Designing a minibinder for a protein annotated as an NMDA receptor NMDAR2C subunit

This site asks a binder to cover a greasy patch of tryptophan, valine, proline and leucine while also accommodating the lysine, arginine and glutamines around it. The target is a Pseudomonadaceae protein annotated as an N-methyl-D-aspartate receptor NMDAR2C subunit, and the binder has 83 residues. All structures and binding effects here come from calculation, not experiment.

Target sequence: MHDGRRPGIVSLPATATGPTMSRLDPTRWNRLWQQLGATTPADSFEHLLAAYSAPDRAYHSDAHIAACLAHFDTWQHLAEHPHLVELALWTHDLVYDTRRQDNEAASAEQAVAWLEAAGLGHHGEVVRALILATCHQAPPQGADAGLVVDLDLSILAAPPSVYDAYETAIRQEYHWVPEPLFRAGRSKLLKQLLAHPALYHNAPLAERWEQPARENLQRALLALGAE

Starting binder: NDLREIFRALFKIYEFLDKIEDILEERIRRVERRIARSKDREDRRYYRAMRENLRDLLSAIRRLMIILIQLMSIVEELIEKER

Backbone model:
């Protein structure tokens, strides 16, 4: 049953059952653009696949986006503008390079360009703000930003084996960083998360995720200190 | 030997920038609390401008820290090859 596969996979959406090449569904992408009142921008799904399937994406891959979208299916009633939230979730890690500080801004630029190409430029600033909220540098403003941020952090509450695989994947994405600097930087980030009085902004998510997330963060922090 | 001295010097510079990052992050948090509690529109505008200036400085510090990590990675490779 679990011959080397990730134990937490059973919580994934139905479209991610069994061995798959990609977890991203082009029919869902096209439906989103239809729901926004537009035609899907040309070659946009191929662009998504190329980005999220790149070999250096150990965590920030199609699996991460699929997990966010699966949680969105459960929690989209918390959104004021669910289709803009979904677009932000699809696109928020489109540009990802661990040597950059502007990944979210660059990802937002691509999402805004697709909105403009589709005649939906009037949504551009809202979607940009939602994607930028995933920088986690400031408290999110409004219900939609709060939901995007909470779903982006859903991995923190994963079962321990899935969380530990996430920590390994992050180390792999930062492979270029010397070990003592990686350990110090990762420890600092985990301590900052633990210092917040609440990790999640939506009460129903906090009720389910806060305690498991804190247990995972504490375990990871102890493991970093033990080496 | 000289390479290990260079690595240690770069690491000390990184540690100073890390402390500056901490100071800036805390100052930004204090400014954000001031914005949230201010009832005066001109005070809010002033503190929002200050926050943006502090964010710009923080971004510059973080860029320097990335460069230092890259330099230390290069030095580490050179030490390994000298082996």
């Amino acid at each position: 049953m679990h011959d080397g596969r990730r134990p937490g996979i059973v919580s994934l959406p139905a479209t991610a059952t069994g061995p798959t090449m990609s977890r991203l569904d082009p029919t869902r992408w096209n439906r989103l653009w239809q729901q926004l009142g537009a035609t899907t921008p040309a070659d946009s799904f191929e662009h998504l696949l190329a980005a999220y399937s790149a070999p250096d994406r150990a965590y920030h891959s199609d699996a991460h986006i699929a997990a966010c979208l699966a949680h969105f299916d459960t929690w989209q009633h918390l959104a004021e503008h669910p289709h803009l939230v979904e677009l932000a979730l699809w696109t928020h890690d489109l540009v990802y390079d661990t040597r950059r500080q502007d990944n979210e801004a660059a990802s937002a630029e691509q999402a805004v360009a697709w909105l403009e190409a589709a005649g939906l430029g009037h949504h551009g600033e809202v979607v940009r703000a939602l994607i930028l909220a995933t920088c986690h540098q400031a408290p999110p403003q409004g219900a939609d930003a709060g939901l995007v941020v909470d779903l982006d952090l859903s991995i923190l509450a994963a079962p321990p084996s899935v969380y530990d695989a996430y920590e390994t994947a992050i180390r792999q994405e930062y492979h270029w960083v010397p070990e003592p600097l990686f350990r110090a930087g990762r420890s600092k980030l985990l301590k900052q998360l633990l210092a917040h009085p609440a990790l999640y902004h939506n009460a129903p998510l906090a009720e389910r995720w806060e305690q498991p997330a804190r247990e995972n963060l504490q375990r990871a922090l102890l493991a970093l200190g033990a080496e | 030997n000289d390479l290990r001295e260079i690595f240690r010097a770069l690491f000390k510079i990184y540690e100073f920038l890390d402390k500056i990052e901490d100071i800036l992050e805390e100052r930004i948090r204090r400014v954000e609390r001031r914005i949230a509690r201010s009832k005066d529109r001109e005070d809010r505008r002033y503190y929002r401008a200050m926050r943006e200036n502090l964010r710009d400085l923080l971004s510059a510090i973080r860029r320097l820290m990335i460069i230092l990590i890259q330099l230390m990675s290069i030095v580490e490779e050179l030490i390994e090859k000298e082996r």

At the start, the binder's first helix rests F11 and Y14 on target L181, forms salt bridges from D18, E21 and D22 to target K188, and hydrogen-bonds through E25 to target Q192. Its second helix runs from target Q101 across W176, V177, P178 and L181. Each variant is built on the current lead, the best design so far, and compared with it.

The first variant, R62E, underperforms in silico. On the binder's second helix, arginine packs against target Q101, while glutamate hydrogen-bonds to it. The new bond apparently does not make up for losing the long, positive side chain.

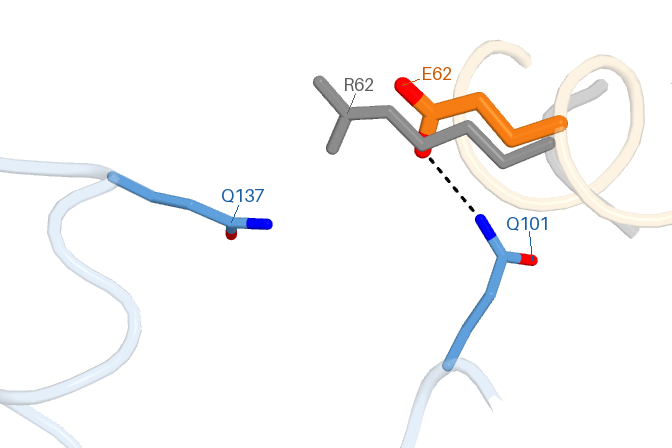
R62E near target Q101 and Q137, with the old side chain gray, the new one orange and target residues blue. In every panel, a dashed line is a polar contact in that particular model; the description keeps to bonds found in a majority of the models.

For F11A with R62Q, the predicted effect is negative. The original residues lie against target L181 and Q101, respectively, but the variant cannot be placed reliably on the target, so its contacts are unknown. Either edit could be responsible.

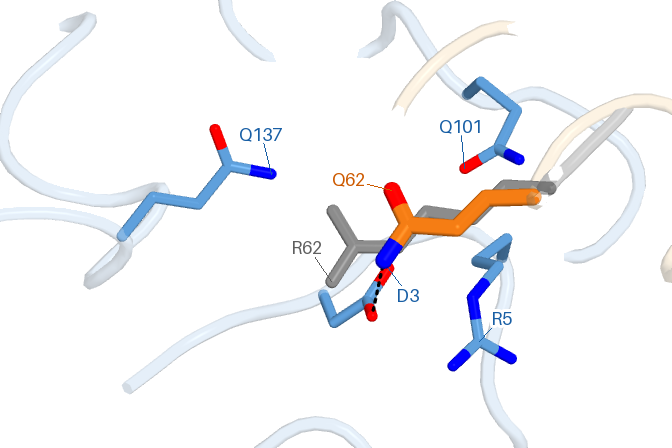
R62Q with target D3, R5, Q101 and Q137.

Y14W with S59R outperforms the starting design in silico. On the first helix, tryptophan keeps tyrosine's contact with target L181 and also reaches A184, as suits a broader ring on a nonpolar surface. On the second, R59 makes a backbone hydrogen bond with target Q101, where serine had no lasting contact. Binder F7 also settles onto target P178. The edits cannot be credited separately, and both enter the current lead.

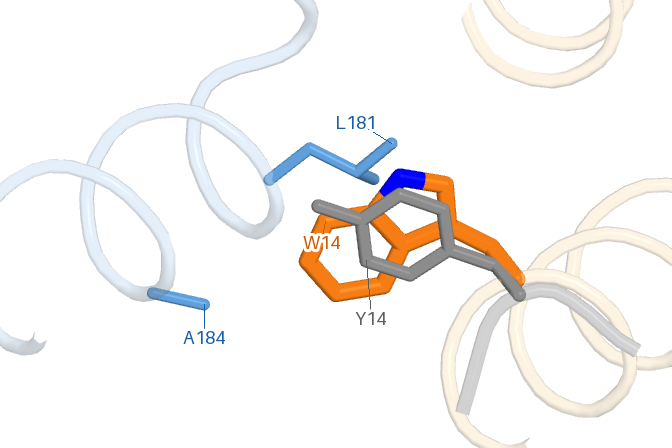
Y14W with target L181 and A184.

The predicted effect of E76I is negative. Glutamate and isoleucine at this second-helix position both pack against target P178, but binder F7 loses its contact with that proline. A branched side chain may disturb the fit nearby.

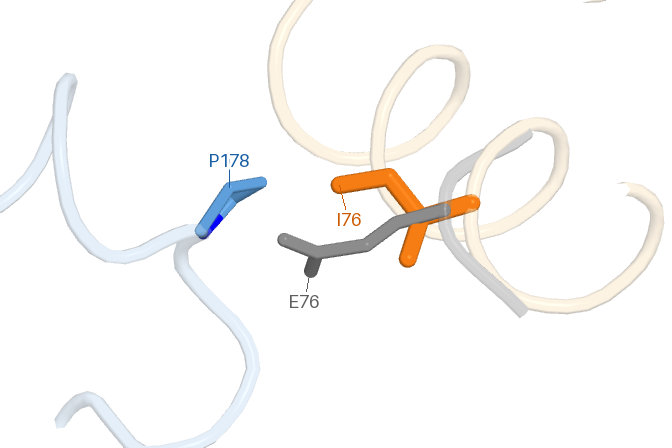
E76I with target P178.

I66L has a positive predicted effect and is carried forward. Isoleucine on the second helix only grazes target R99, Q101 and W176, whereas leucine packs against Q101. The backbone hydrogen bond with Q101 also passes from binder R59 to R62. Branching one carbon farther from the backbone may let leucine fit this loop more closely.

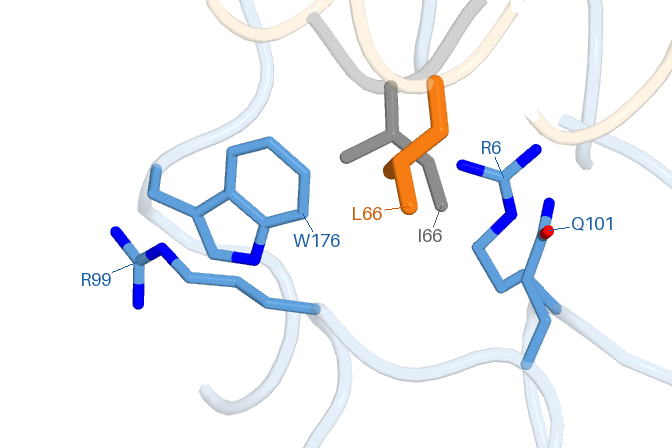
I66L with target R6, R99, Q101 and W176.

Together, E21Y and D22T underperform by a wide margin in silico. Both acids formed salt bridges with target K188; now tyrosine merely brushes it and threonine offers a hydrogen bond. Binder R62 gains packing on target Q101, but the loss of negative charge around the lysine probably dominates.

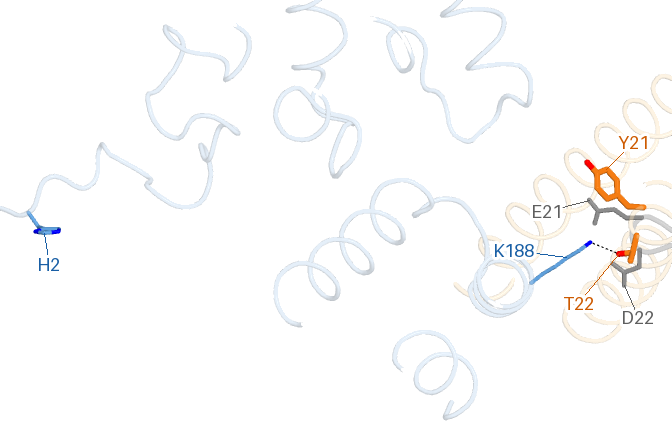
E21Y and D22T with target H2 and K188.

D18Q leaves the prediction essentially unchanged. Glutamine packs against target K188 in place of aspartate's salt bridge, while binder E25 picks up a salt bridge to the same lysine, which may compensate. The current lead keeps D18.

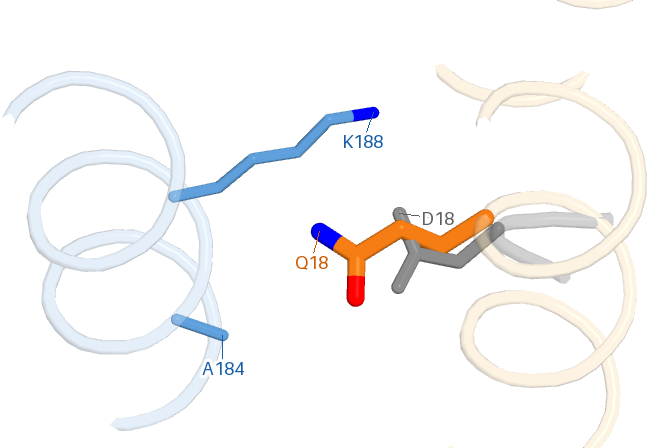
D18Q with target A184 and K188.

The predicted effect of R55L is neutral, and it is not adopted. Neither arginine nor leucine at this second-helix position touches the target consistently, so the interface has little to gain or lose.

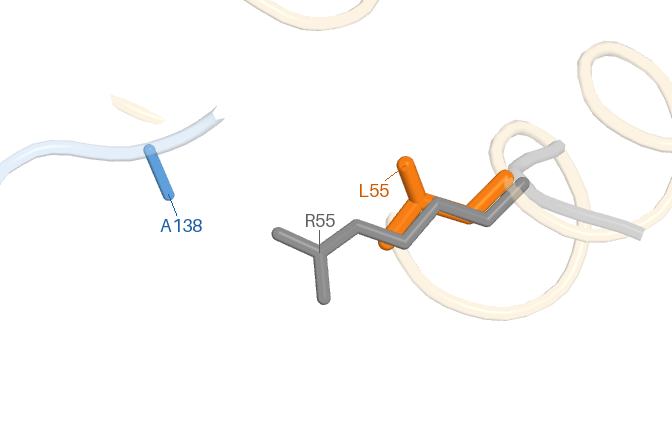
R55L with target A138.

With E21K, the predicted effect is strongly negative. A salt bridge to target K188 gives way to two positive charges close together. Binder R62 gains packing on target Q101, but binder W14 loses target A184 and binder Q70 loses target W176, suggesting that repulsion unsettles both helices.

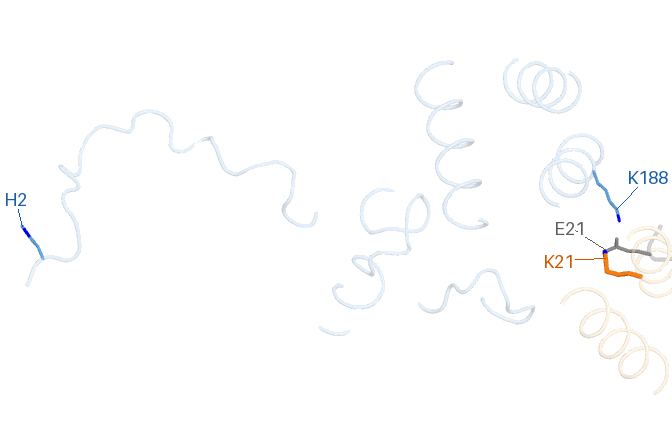
E21K with target H2 and K188.

E21D underperforms the current lead in silico. Aspartate retains the salt bridge with target K188, so the contacts alone do not explain the result. Being one carbon shorter, it may meet the lysine at a less favorable distance or angle.

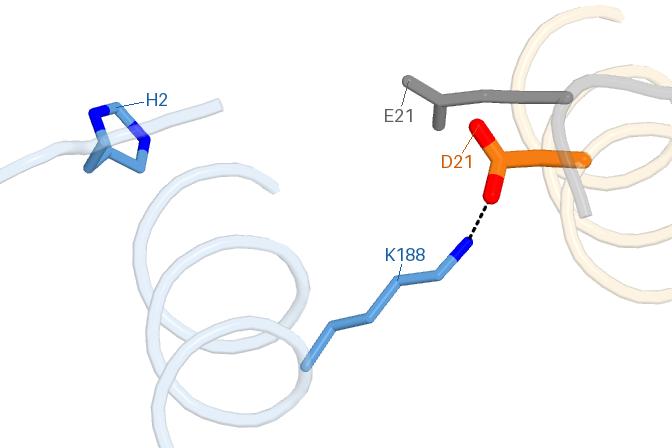
E21D with target H2 and K188.

Combining R62Y and Q70M has a large negative predicted effect. In the current lead, R62 packs against and hydrogen-bonds to target H2, and has its backbone hydrogen bond with Q101. Tyrosine instead bonds to the backbone of target R5 and packs on R5 and Q101. Methionine fails to keep glutamine's contact with target W176, and binder L66 comes off target Q101. The second helix appears less well seated, though neither edit can be singled out.

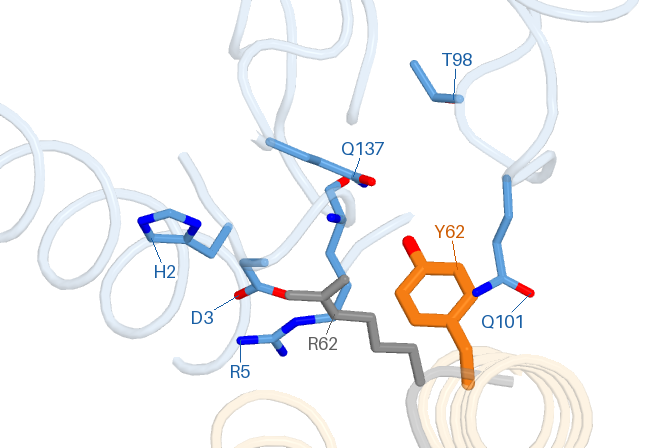
R62Y with target H2, D3, R5, T98, Q101 and Q137.

F11M performs about as well as the current lead in silico, so F11 stays. Both side chains cover target P180 and L181, which suggests that a sizeable nonpolar group is enough here, aromatic or not.

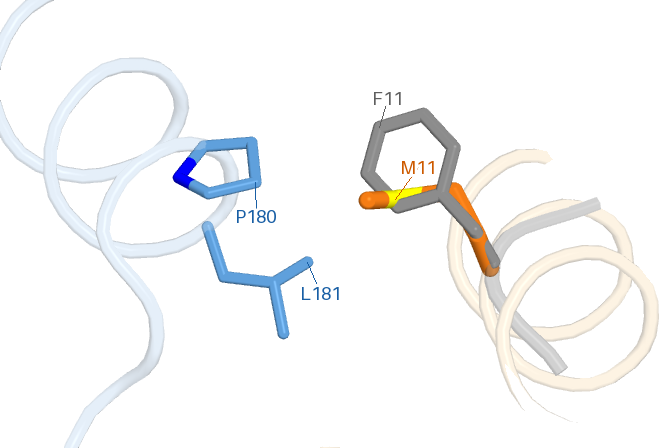
F11M with target P180 and L181.

For E21I, the predicted effect is negative. Isoleucine hardly reaches target K188 and cannot pair with its charge. Binder D18 gains packing against the lysine, but that seems a poor substitute for the lost salt bridge.

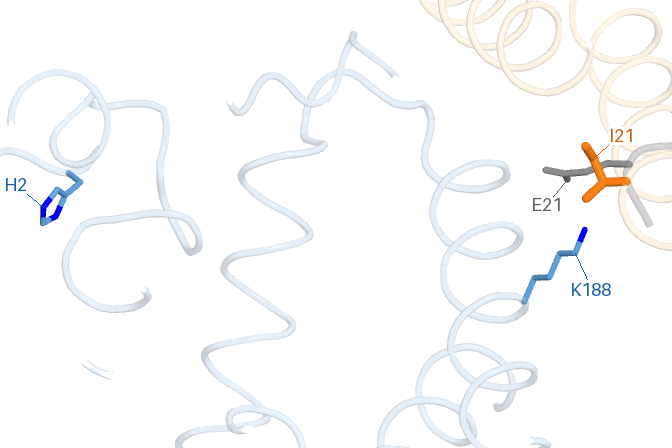
E21I with target H2 and K188.

E21N underperforms in silico. Asparagine makes only glancing contact with target K188, and binder D18 again packs against it. Polarity alone appears insufficient: the comparisons at position 21 point to a need for both glutamate's charge and its length.

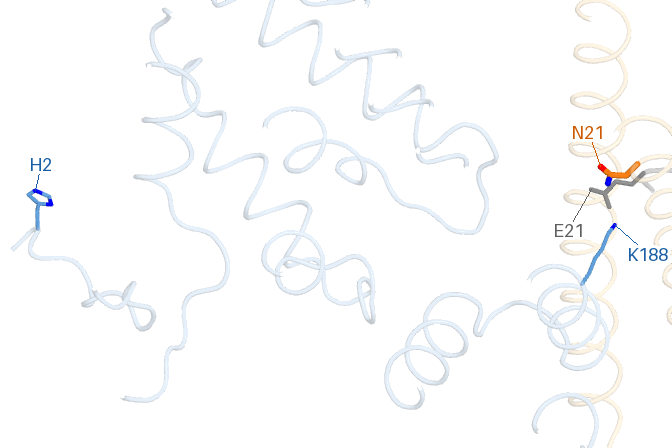
E21N with target H2 and K188.

L66M has no appreciable predicted effect. Methionine keeps leucine's packing on target Q101 and extends to W176, but the added contact brings no evident benefit, perhaps because a flexible chain costs more to hold still. Leucine is retained.

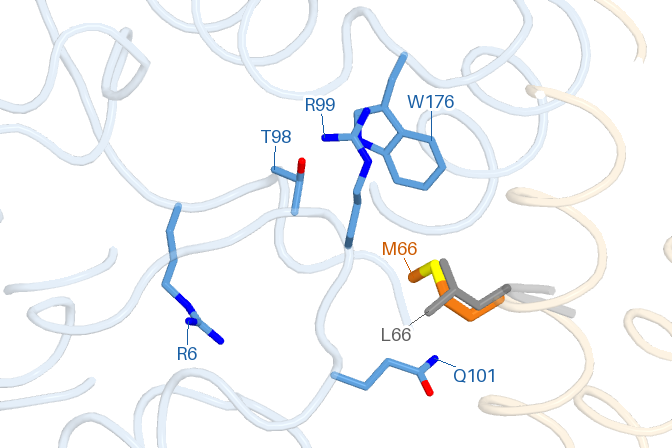
L66M with target R6, T98, R99, Q101 and W176.

I69T outperforms the current lead in silico and is carried forward. From the second helix, both residues pack against target W176, V177 and L181, so the contacts leave the gain unexplained. The smaller threonine may simply fit more comfortably, even though it brings a hydroxyl to a nonpolar patch.

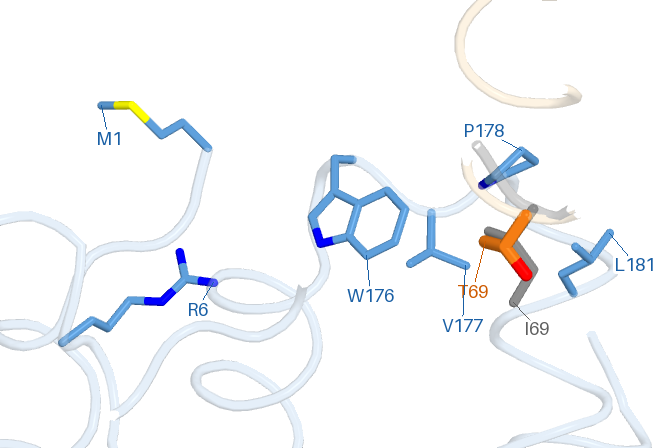
I69T with target M1, R6, W176, V177, P178 and L181.

The predicted effect of E76F is sharply negative. Phenylalanine packs on target P178 just as glutamate does, so no lost contact accounts for it. Taken with E76I, it suggests that this position prefers a flexible, charged side chain to hydrophobic bulk.

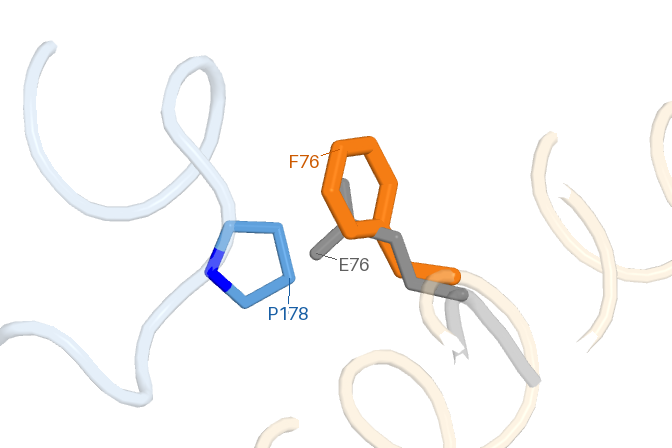
E76F with target P178.

L66F paired with E76D underperforms in silico. Leucine in the current lead lies against target R99, Q101 and W176; phenylalanine keeps these and adds R100. The shorter aspartate, however, scarcely reaches target P178, and binder R62 loses its backbone hydrogen bond with target Q101. Crowding at the loop, lost reach at the proline, or both could be the cause.

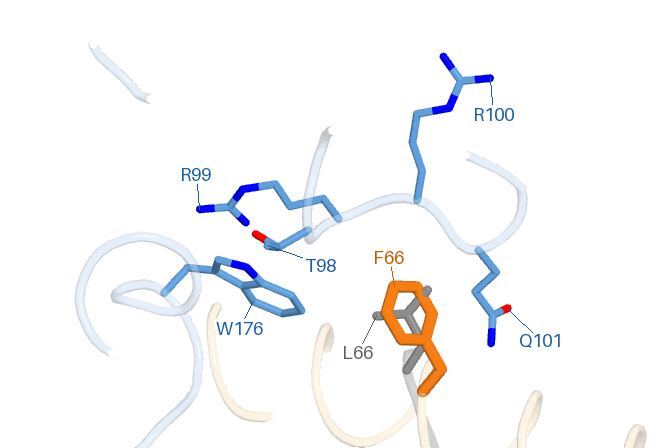
L66F with target T98, R99, R100, Q101 and W176.

The best design overall carries Y14W, S59R, I66L and I69T. It far outperforms the starting binder in silico, and its interface is predicted with confidence.

Final binder: NDLREIFRALFKIWEFLDKIEDILEERIRRVERRIARSKDREDRRYYRAMRENLRDLLRAIRRLMLILTQLMSIVEELIEKER

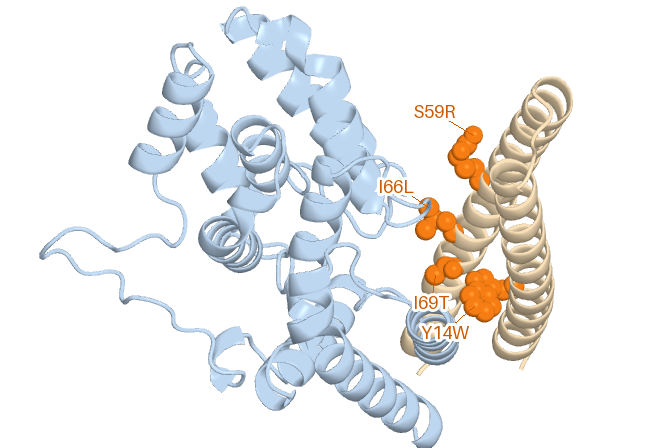
The final complex, with the target pale blue, the binder pale orange and side chains that differ from the start shown as orange spheres.

Against this target, the predictions favor a nonpolar face on the binder's first helix, with F7, F11 and W14 covering target P178, P180, L181 and A184. Methionine serves equally at position 11, and the advantage of W14 is seen only alongside R59. Farther along, binder D18, E21 and D22 surround target K188, while E25 bonds to target Q192. Position 21 is the clearest requirement: glutamate beats a shorter acid, neutral residues and especially lysine, whereas position 18 tolerates glutamine.

On the second helix, the predictions favor arginine at 62 and leucine or methionine at 66 against the target loop around Q101, with a compact threonine at 69 on target W176, V177 and L181. Binder Q70 and S73 also engage target W176, and M72 lies on target L181, though none of these three is tested alone. Position 76 does best as glutamate beside target P178. The main things to avoid are positive charge facing target K188, an acid at binder position 62 and hydrophobic bulk at binder position 76.